# Redesigning a Minibinder Against a Leucine-Rich Repeat Protein

The target was a leucine-rich repeat protein from Plasmodiidae, and the binder was a minibinder of 75 residues. Every structure and every binding outcome described here was computed, not measured in a laboratory.

Target sequence: MASYNVLGELTTFNEDETIITHQYSRIKKIENIEKCKKLKTLKLISNCIEKLENLENNVQLEHLELYENMIKKIENISMLINLKVLDLSFNKIKIIENLETLVNLEELYLSSNKISKIENLQNCKKLRLLELGYNKIRMIENIEHLTNLEELWLGKNKIEQINLPYLPKLKKLSVQHNRLTDICEKSIKNILCVEELYISYNKINHIIDTFKDLKHLKVFDLSYNEINNISICSYLKSLEELWLNNNNIDNLEMIKKLSTIENLKTLYLEKNKIQDNLKENYRKTIIHILPQLKQLDALPIPSSPTLQK

Starting binder sequence: MKETLQIGDYEVTIEYRPDGVVAVELEPTVDDLTADELRSVVFEAKRIARRYAGEVELTYLGADADLAEIVEEMQ

## The site and the starting design

The target offered a row of neighboring strands and the loops beside them. Its surface there was rich in acidic side chains, including Glu65, Asp87, Glu131 and Glu151, interspersed with aromatic ones such as Tyr67, Phe90, Tyr109, Trp153, Tyr198 and Trp243.

The binder laid its first helix along this surface. Its Arg47 paired with the target's Glu65 and Asp87, and its Arg51 with Glu151. The binder's Phe43 rested against Ile45 and Tyr67, while Tyr52 lay against Trp153 and Tyr198. Beyond the helix, the binder's Tyr16 and Pro18 met Trp243, and Met74 sat by Tyr24. This design was the first incumbent.

## Phe43Tyr with Arg47Ile

The first variant changed two neighbors on the binder's first helix, Phe43Tyr and Arg47Ile. It was predicted to destabilize the complex, so the incumbent stayed. Tyr43 kept the old contacts with the target's Ile45 and Tyr67 and added a hydrogen bond to Ser46. Ile47 still touched Tyr109, but the salt bridges from Arg47 to Glu65 and Asp87 were gone. With two substitutions made together, the contacts could not say which one carried the cost.

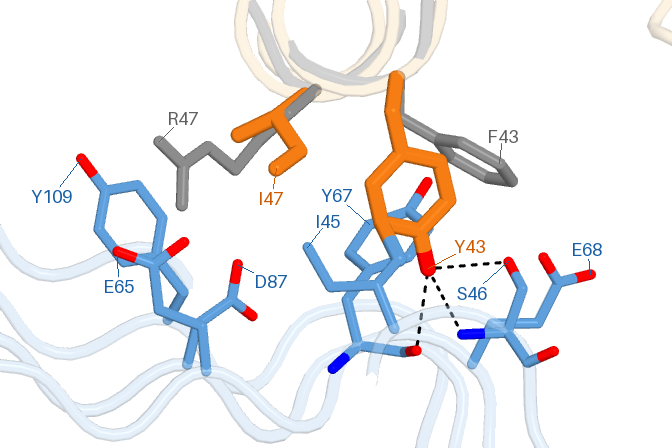
Close-up of Phe43Tyr and Arg47Ile beside target residues Ile45, Ser46, Glu65, Tyr67, Asp87 and Tyr109, with old side chains gray, new ones orange and the target's residues blue. Each close-up shows one of several predicted models, with close polar atoms joined by dashes; the discussion ignores those that don't recur across predictions.

## Arg51Phe

Next, further along the same helix, came Arg51Phe alone. Predicted affinity decreased sharply, and the incumbent was kept. Arg51 had bridged to the target's Glu151, hydrogen-bonded to Tyr109 and lain against Trp153. The model could not place Phe51 reliably. A likely reason is charge: phenylalanine cannot pair with an acidic partner.

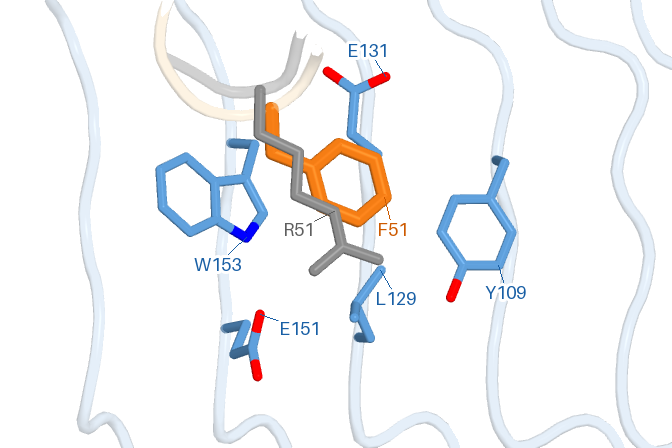
Close-up of Arg51Phe beside target residues Tyr109, Leu129, Glu131, Glu151 and Trp153.

## Pro18Asn with Gly54Ile

This variant altered two binder loops, with Pro18Asn in one and Gly54Ile in the other. The complex was predicted to be less stable, and neither substitution was carried forward. Asn18 held on to Trp243 and Tyr268 and gained a hydrogen bond to the target's Glu270, while Ile54 filled in against Tyr134. Elsewhere, the binder's Ala53 lost its contact with Gln176, and Met74 lost Tyr24. Those losses may have outweighed the local gains, but the pair could not be separated.

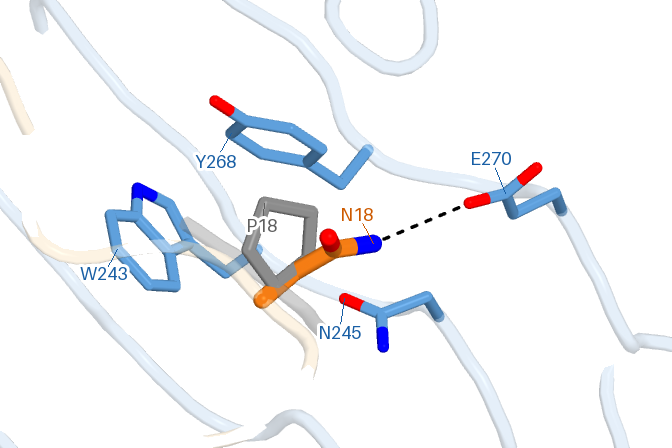
Close-up of Pro18Asn beside target residues Trp243, Asn245, Tyr268 and Glu270.

## Ser40Leu with Phe43Tyr

Phe43Tyr returned, this time beside Ser40Leu, one helical turn earlier. The pair was predicted to stabilize the complex, and it became the new incumbent. Ser40 had made a hydrogen bond to the target's Gln23; Leu40 gave that up and rested against Thr21 and Gln23 instead. Tyr43 kept Ile45 and Tyr67 and now hydrogen-bonded to Glu65 and Asp87. The added hydroxyl probably suited this acidic patch, although the gain belonged to the pair.

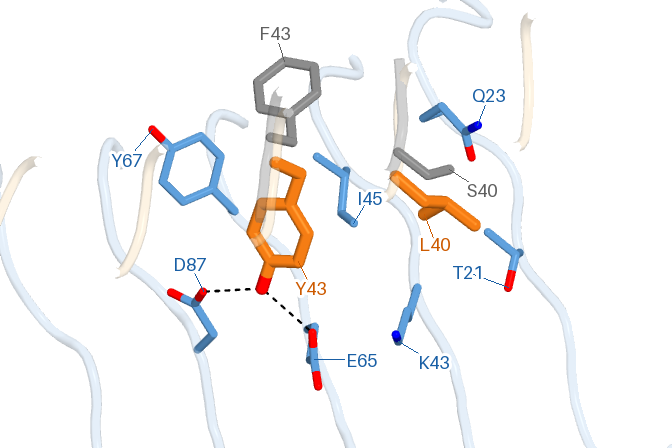
Close-up of Phe43Tyr and Ser40Leu beside target residues Thr21, Gln23, Lys43, Ile45, Glu65, Tyr67 and Asp87.

## Arg39Met

Arg39Met, near the start of the first helix, was then tried alone. It was predicted to destabilize the complex by a wide margin, and Arg39 stayed. Locally almost nothing moved: Met39 touched the target's Gln23 and Tyr24, just as Arg39 had. The recorded losses lay far away, where Met1 lost its backbone hydrogen bond to Glu241 and Tyr16 lost its contacts with Gln176 and Tyr198. Nothing at position 39 itself explained so large a drop.

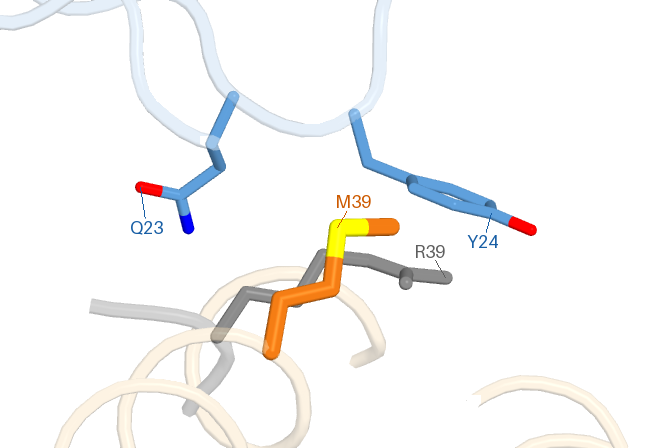
Close-up of Arg39Met beside target residues Gln23 and Tyr24.

## Tyr52Leu with Ala53Tyr

At the end of the helix, this variant paired Tyr52Leu with Ala53Tyr. Predicted affinity fell steeply, and the incumbent survived. Tyr52 had lain against the target's Trp153 and Tyr198, with its backbone hydrogen-bonded to Gln176; Ala53 had also touched Gln176. Neither replacement could be placed with confidence. Losing an aromatic ring between two aromatic partners may have hurt, but the bulkier residue 53 could have contributed too.

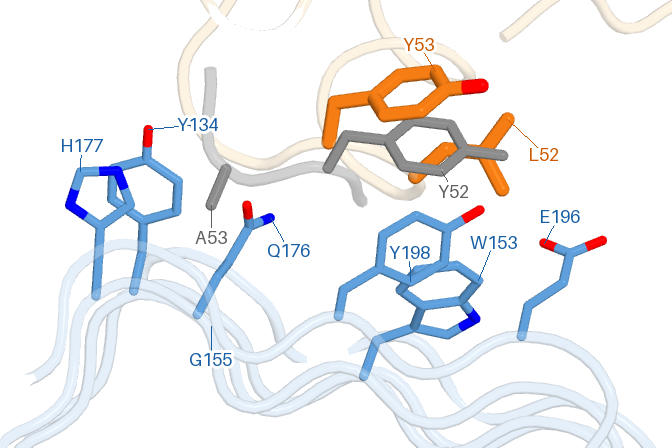
Close-up of Tyr52Leu and Ala53Tyr beside target residues Tyr134, Trp153, Gln176, His177 and Tyr198.

## Arg50His

Arg50His was a single substitution in the middle of the helix. It was predicted to stabilize the complex, and His50 entered the incumbent. In the incumbent of the moment, Arg50 had only lain against the target's Phe90. His50 kept that contact and added a hydrogen bond to Tyr67, while Tyr16 lost its contact with Gln176. A smaller, aromatic side chain that can still hydrogen-bond plausibly fits better between these two rings.

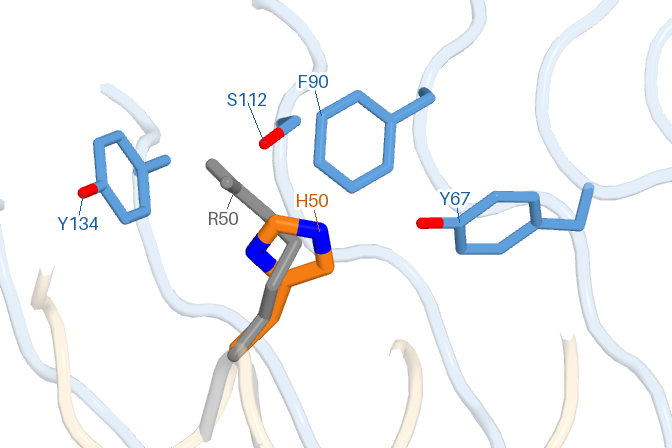
Close-up of Arg50His beside target residues Tyr67, Phe90, Ser112 and Tyr134.

## Arg39Met, on the new incumbent

With His50 in place, Arg39Met was tested alone again. The complex was once more predicted to be far less stable, and the substitution was dropped. Met39 kept the target's Tyr24 but lost Gln23. Nearby, Leu40 no longer met Thr21, and Tyr43 lost its hydrogen bond and its packing with Glu65. Those losses matched the direction of the result, though why this substitution should cause them was unclear.

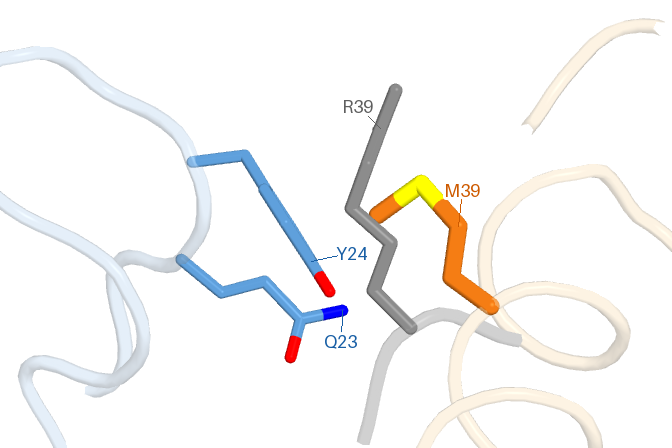
Close-up of Arg39Met, on the incumbent carrying His50, beside target residues Gln23 and Tyr24.

## Asp36Met with Glu73His

Two acidic binder residues changed here: Asp36Met at the start of helix 1 and Glu73His in helix 2. Predicted affinity decreased greatly, and both acids were retained. Position 36 only grazed the target's Gln23 before and after, and position 73 made no steady contact in either case. Arg39 and Leu40 did lose their hold on Gln23, but the direct contacts left the size of the drop unexplained.

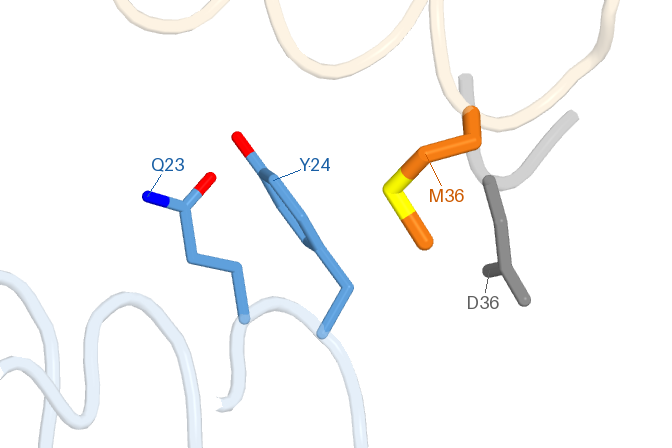
Close-up of Asp36Met, with the old binder laid onto the new pose, beside target residues Gln23 and Tyr24.

## Glu73Leu

Glu73Leu then tested position 73 by itself. It too was predicted to destabilize the complex strongly, so Glu73 remained. Neither side chain steadily touched the target. The changes came elsewhere: the binder's Glu44 lost its salt bridge with Lys43, and Arg47 lost the one with Glu65. The position mattered to the prediction, but not through any contact of its own.

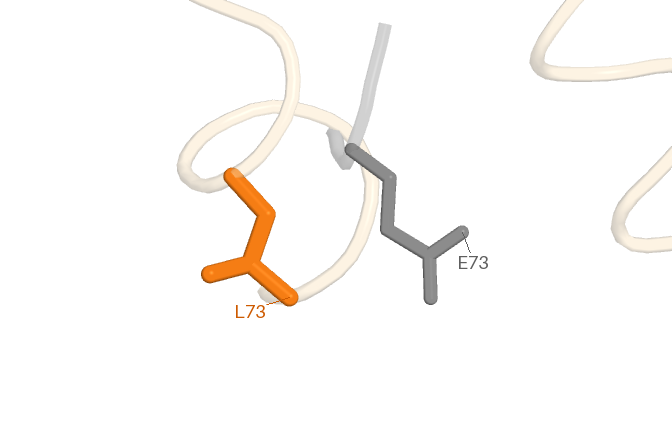
Close-up of Glu73Leu, where no target residue is close enough to be drawn.

## Arg47Leu

Arg47Leu, alone at the center of the helix, came next. Predicted affinity was essentially unchanged, and the incumbent kept its arginine. Leu47 gave up the salt bridges to the target's Glu65 and Asp87 but still lay against Tyr109, while His50 gained contact with Tyr67. Greasy contact may have made up for the lost charge. The missing salt bridges alone, then, were not a sure explanation for the earlier failure of the pair containing Ile47.

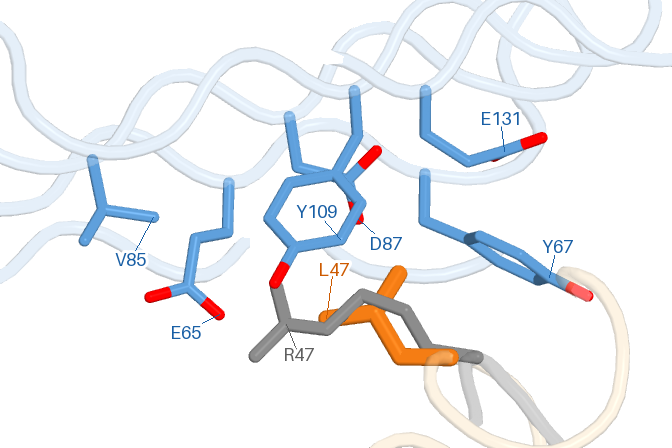
Close-up of Arg47Leu beside target residues Glu65, Tyr67, Val85, Asp87, Tyr109 and Glu131.

## Glu44Asp with Arg47Ala

The same position changed again, now as Arg47Ala together with Glu44Asp. The complex was predicted to be much less stable, and both substitutions were rejected. Ala47 lost the salt bridges and the contact with the target's Tyr109 as well. Asp44 lost Glu44's salt bridge with Lys43 and sat near the like-charged Glu65. Alanine is probably too small to replace what arginine or leucine reached, though Asp44 may share the blame.

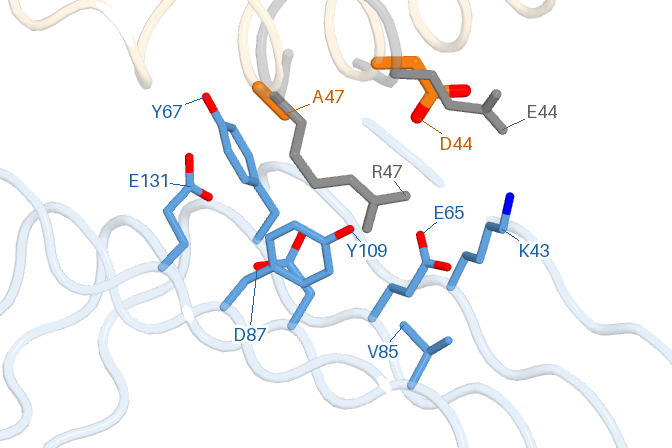
Close-up of Arg47Ala and Glu44Asp beside target residues Lys43, Glu65, Tyr67, Val85, Asp87, Tyr109 and Glu131.

## Pro18Asp with Leu40Arg

This variant joined two distant positions, Pro18Asp in the loop and Leu40Arg on the helix. It was predicted to weaken binding, and the incumbent held. Asp18 touched the target's Trp243 and Tyr268 but came near Glu270, another negative charge, which was probably unfavorable. Arg40 made only faint contact with Thr21 and Gln23, where Leu40 had rested firmly. Either change could have contributed.

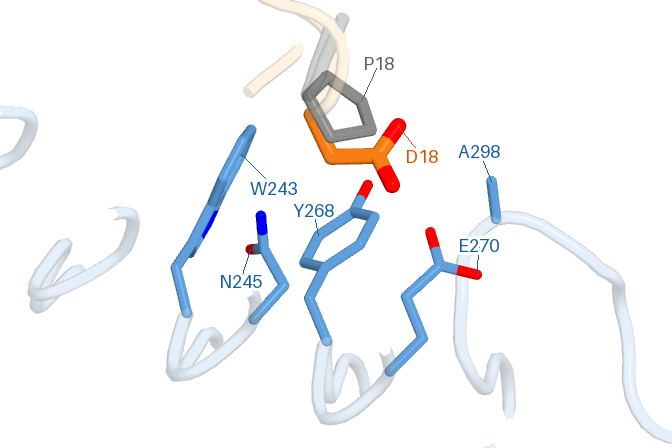
Close-up of Pro18Asp beside target residues Trp243, Asn245, Tyr268, Glu270 and Ala298.

## Arg17Ala with Arg39Met

Arg39Met came back once more, now accompanied by Arg17Ala on the binder's second strand. Together they were predicted to stabilize the complex, and both joined the incumbent. Met39 kept the target's Gln23 and Tyr24. Position 17 had only grazed Trp243, and Ala17 did little more. Elsewhere, Tyr16 regained Gln176 and Pro18 reached Asn245. Arg39Met alone had failed on this same background, so Arg17Ala made the difference in its company, but the contacts did not show how.

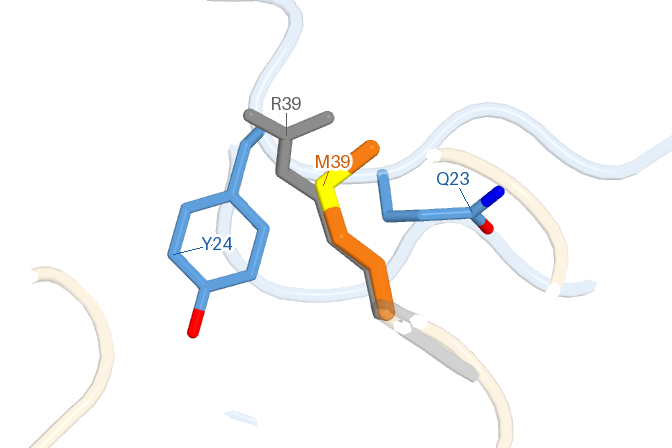
Close-up of Arg39Met, made together with Arg17Ala, beside target residues Gln23 and Tyr24.

## Met1Tyr with Tyr52Thr

Here Met1Tyr, at the binder's first residue, was combined with Tyr52Thr. Predicted affinity dropped by a large amount, and neither was kept. Tyr1 actually gained contacts, among them a hydrogen bond to the target's Glu196. Thr52, however, only grazed Trp153 and lost Tyr198, and Tyr16 lost its contacts with Gln176 and Tyr198. The small, non-aromatic Thr52 was the likelier weak point, an inference the pairing left unproven.

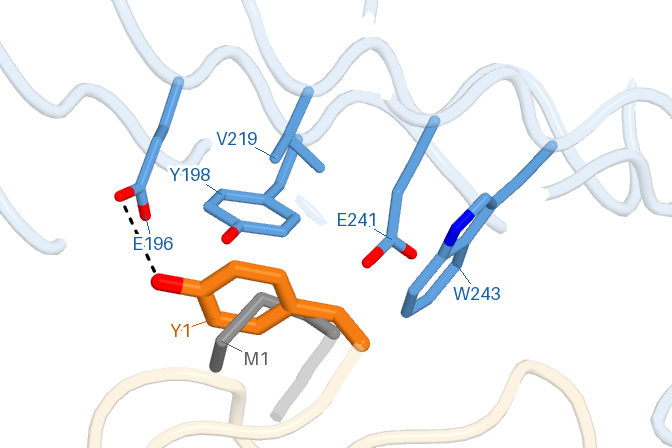
Close-up of Met1Tyr beside target residues Glu196, Tyr198, Val219, Glu241 and Trp243.

## Tyr16Leu with Met74Leu

This variant changed Tyr16Leu on the second strand and Met74Leu on the second helix. It was predicted to destabilize the complex severely, and the incumbent stood. Leu74 still met the target's Tyr24, as Met74 had. Leu16 kept Tyr198 and Trp243 but lost both the hydrogen bond and the packing with Gln176. Leucine has no hydroxyl to make that bond, which may explain part of the drop. Arg51 also lost its salt bridge with Glu131.

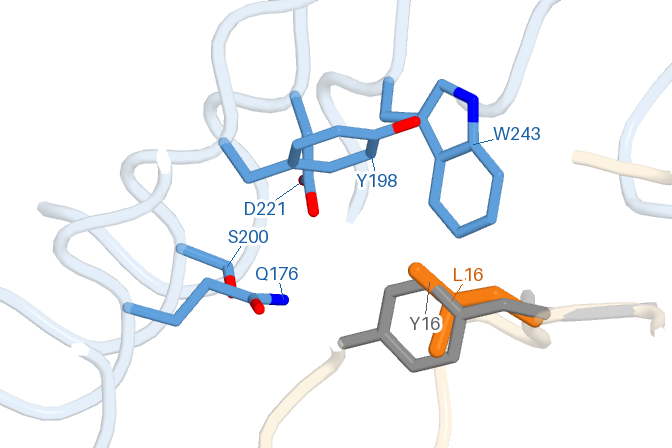
Close-up of Tyr16Leu beside target residues Gln176, Tyr198, Ser200, Asp221 and Trp243.

## The best design

The incumbent left standing was the best design overall. It carried Arg17Ala, Arg39Met, Ser40Leu, Phe43Tyr and Arg50His, and was predicted to bind far more strongly than the starting design.

Final binder sequence: MKETLQIGDYEVTIEYAPDGVVAVELEPTVDDLTADELMLVVYEAKRIAHRYAGEVELTYLGADADLAEIVEEMQ

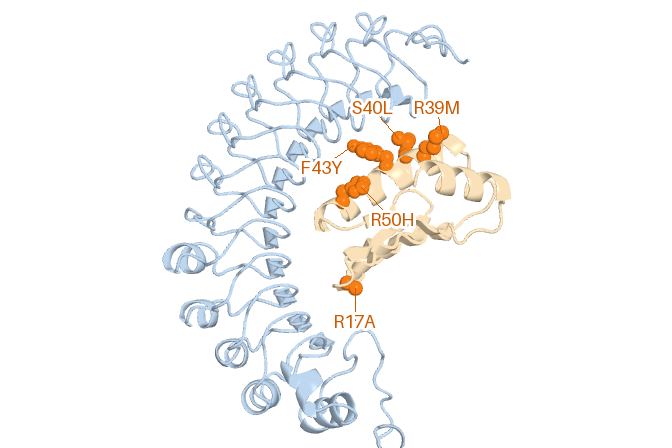
The whole final complex, with the target in pale blue, the binder in pale orange and the side chains that differ from the start as orange spheres.

## What this target wants from a binder

The predictions favored a helix that answered the target's acidic, aromatic strands in kind. Arg51 was best left as arginine, facing Glu131 and Glu151. Position 47 accepted arginine or leucine about equally; isoleucine and alanine did worse, though each came with a partner.

Tyrosine at 43 looked useful for reaching Glu65 and Asp87, but it succeeded only alongside Leu40 and failed alongside Ile47. Leucine at 40 suited Thr21 and Gln23 in that same pairing. Histidine at 50, tested alone, was favored over arginine beside Phe90.

The predictions also favored keeping tyrosine at 52 and 16, where the aromatic rings met Trp153, Tyr198 and Trp243, and keeping Pro18; every replacement there lost ground, always in company with another change. Extra negative charge near Glu270 or Glu65 was best avoided.

Two cautions remained. Glu73 touched nothing, yet both variants that changed it fell far behind. And Met39 helped only with Ala17, so a substitution that fails alone may still deserve another trial in a different background.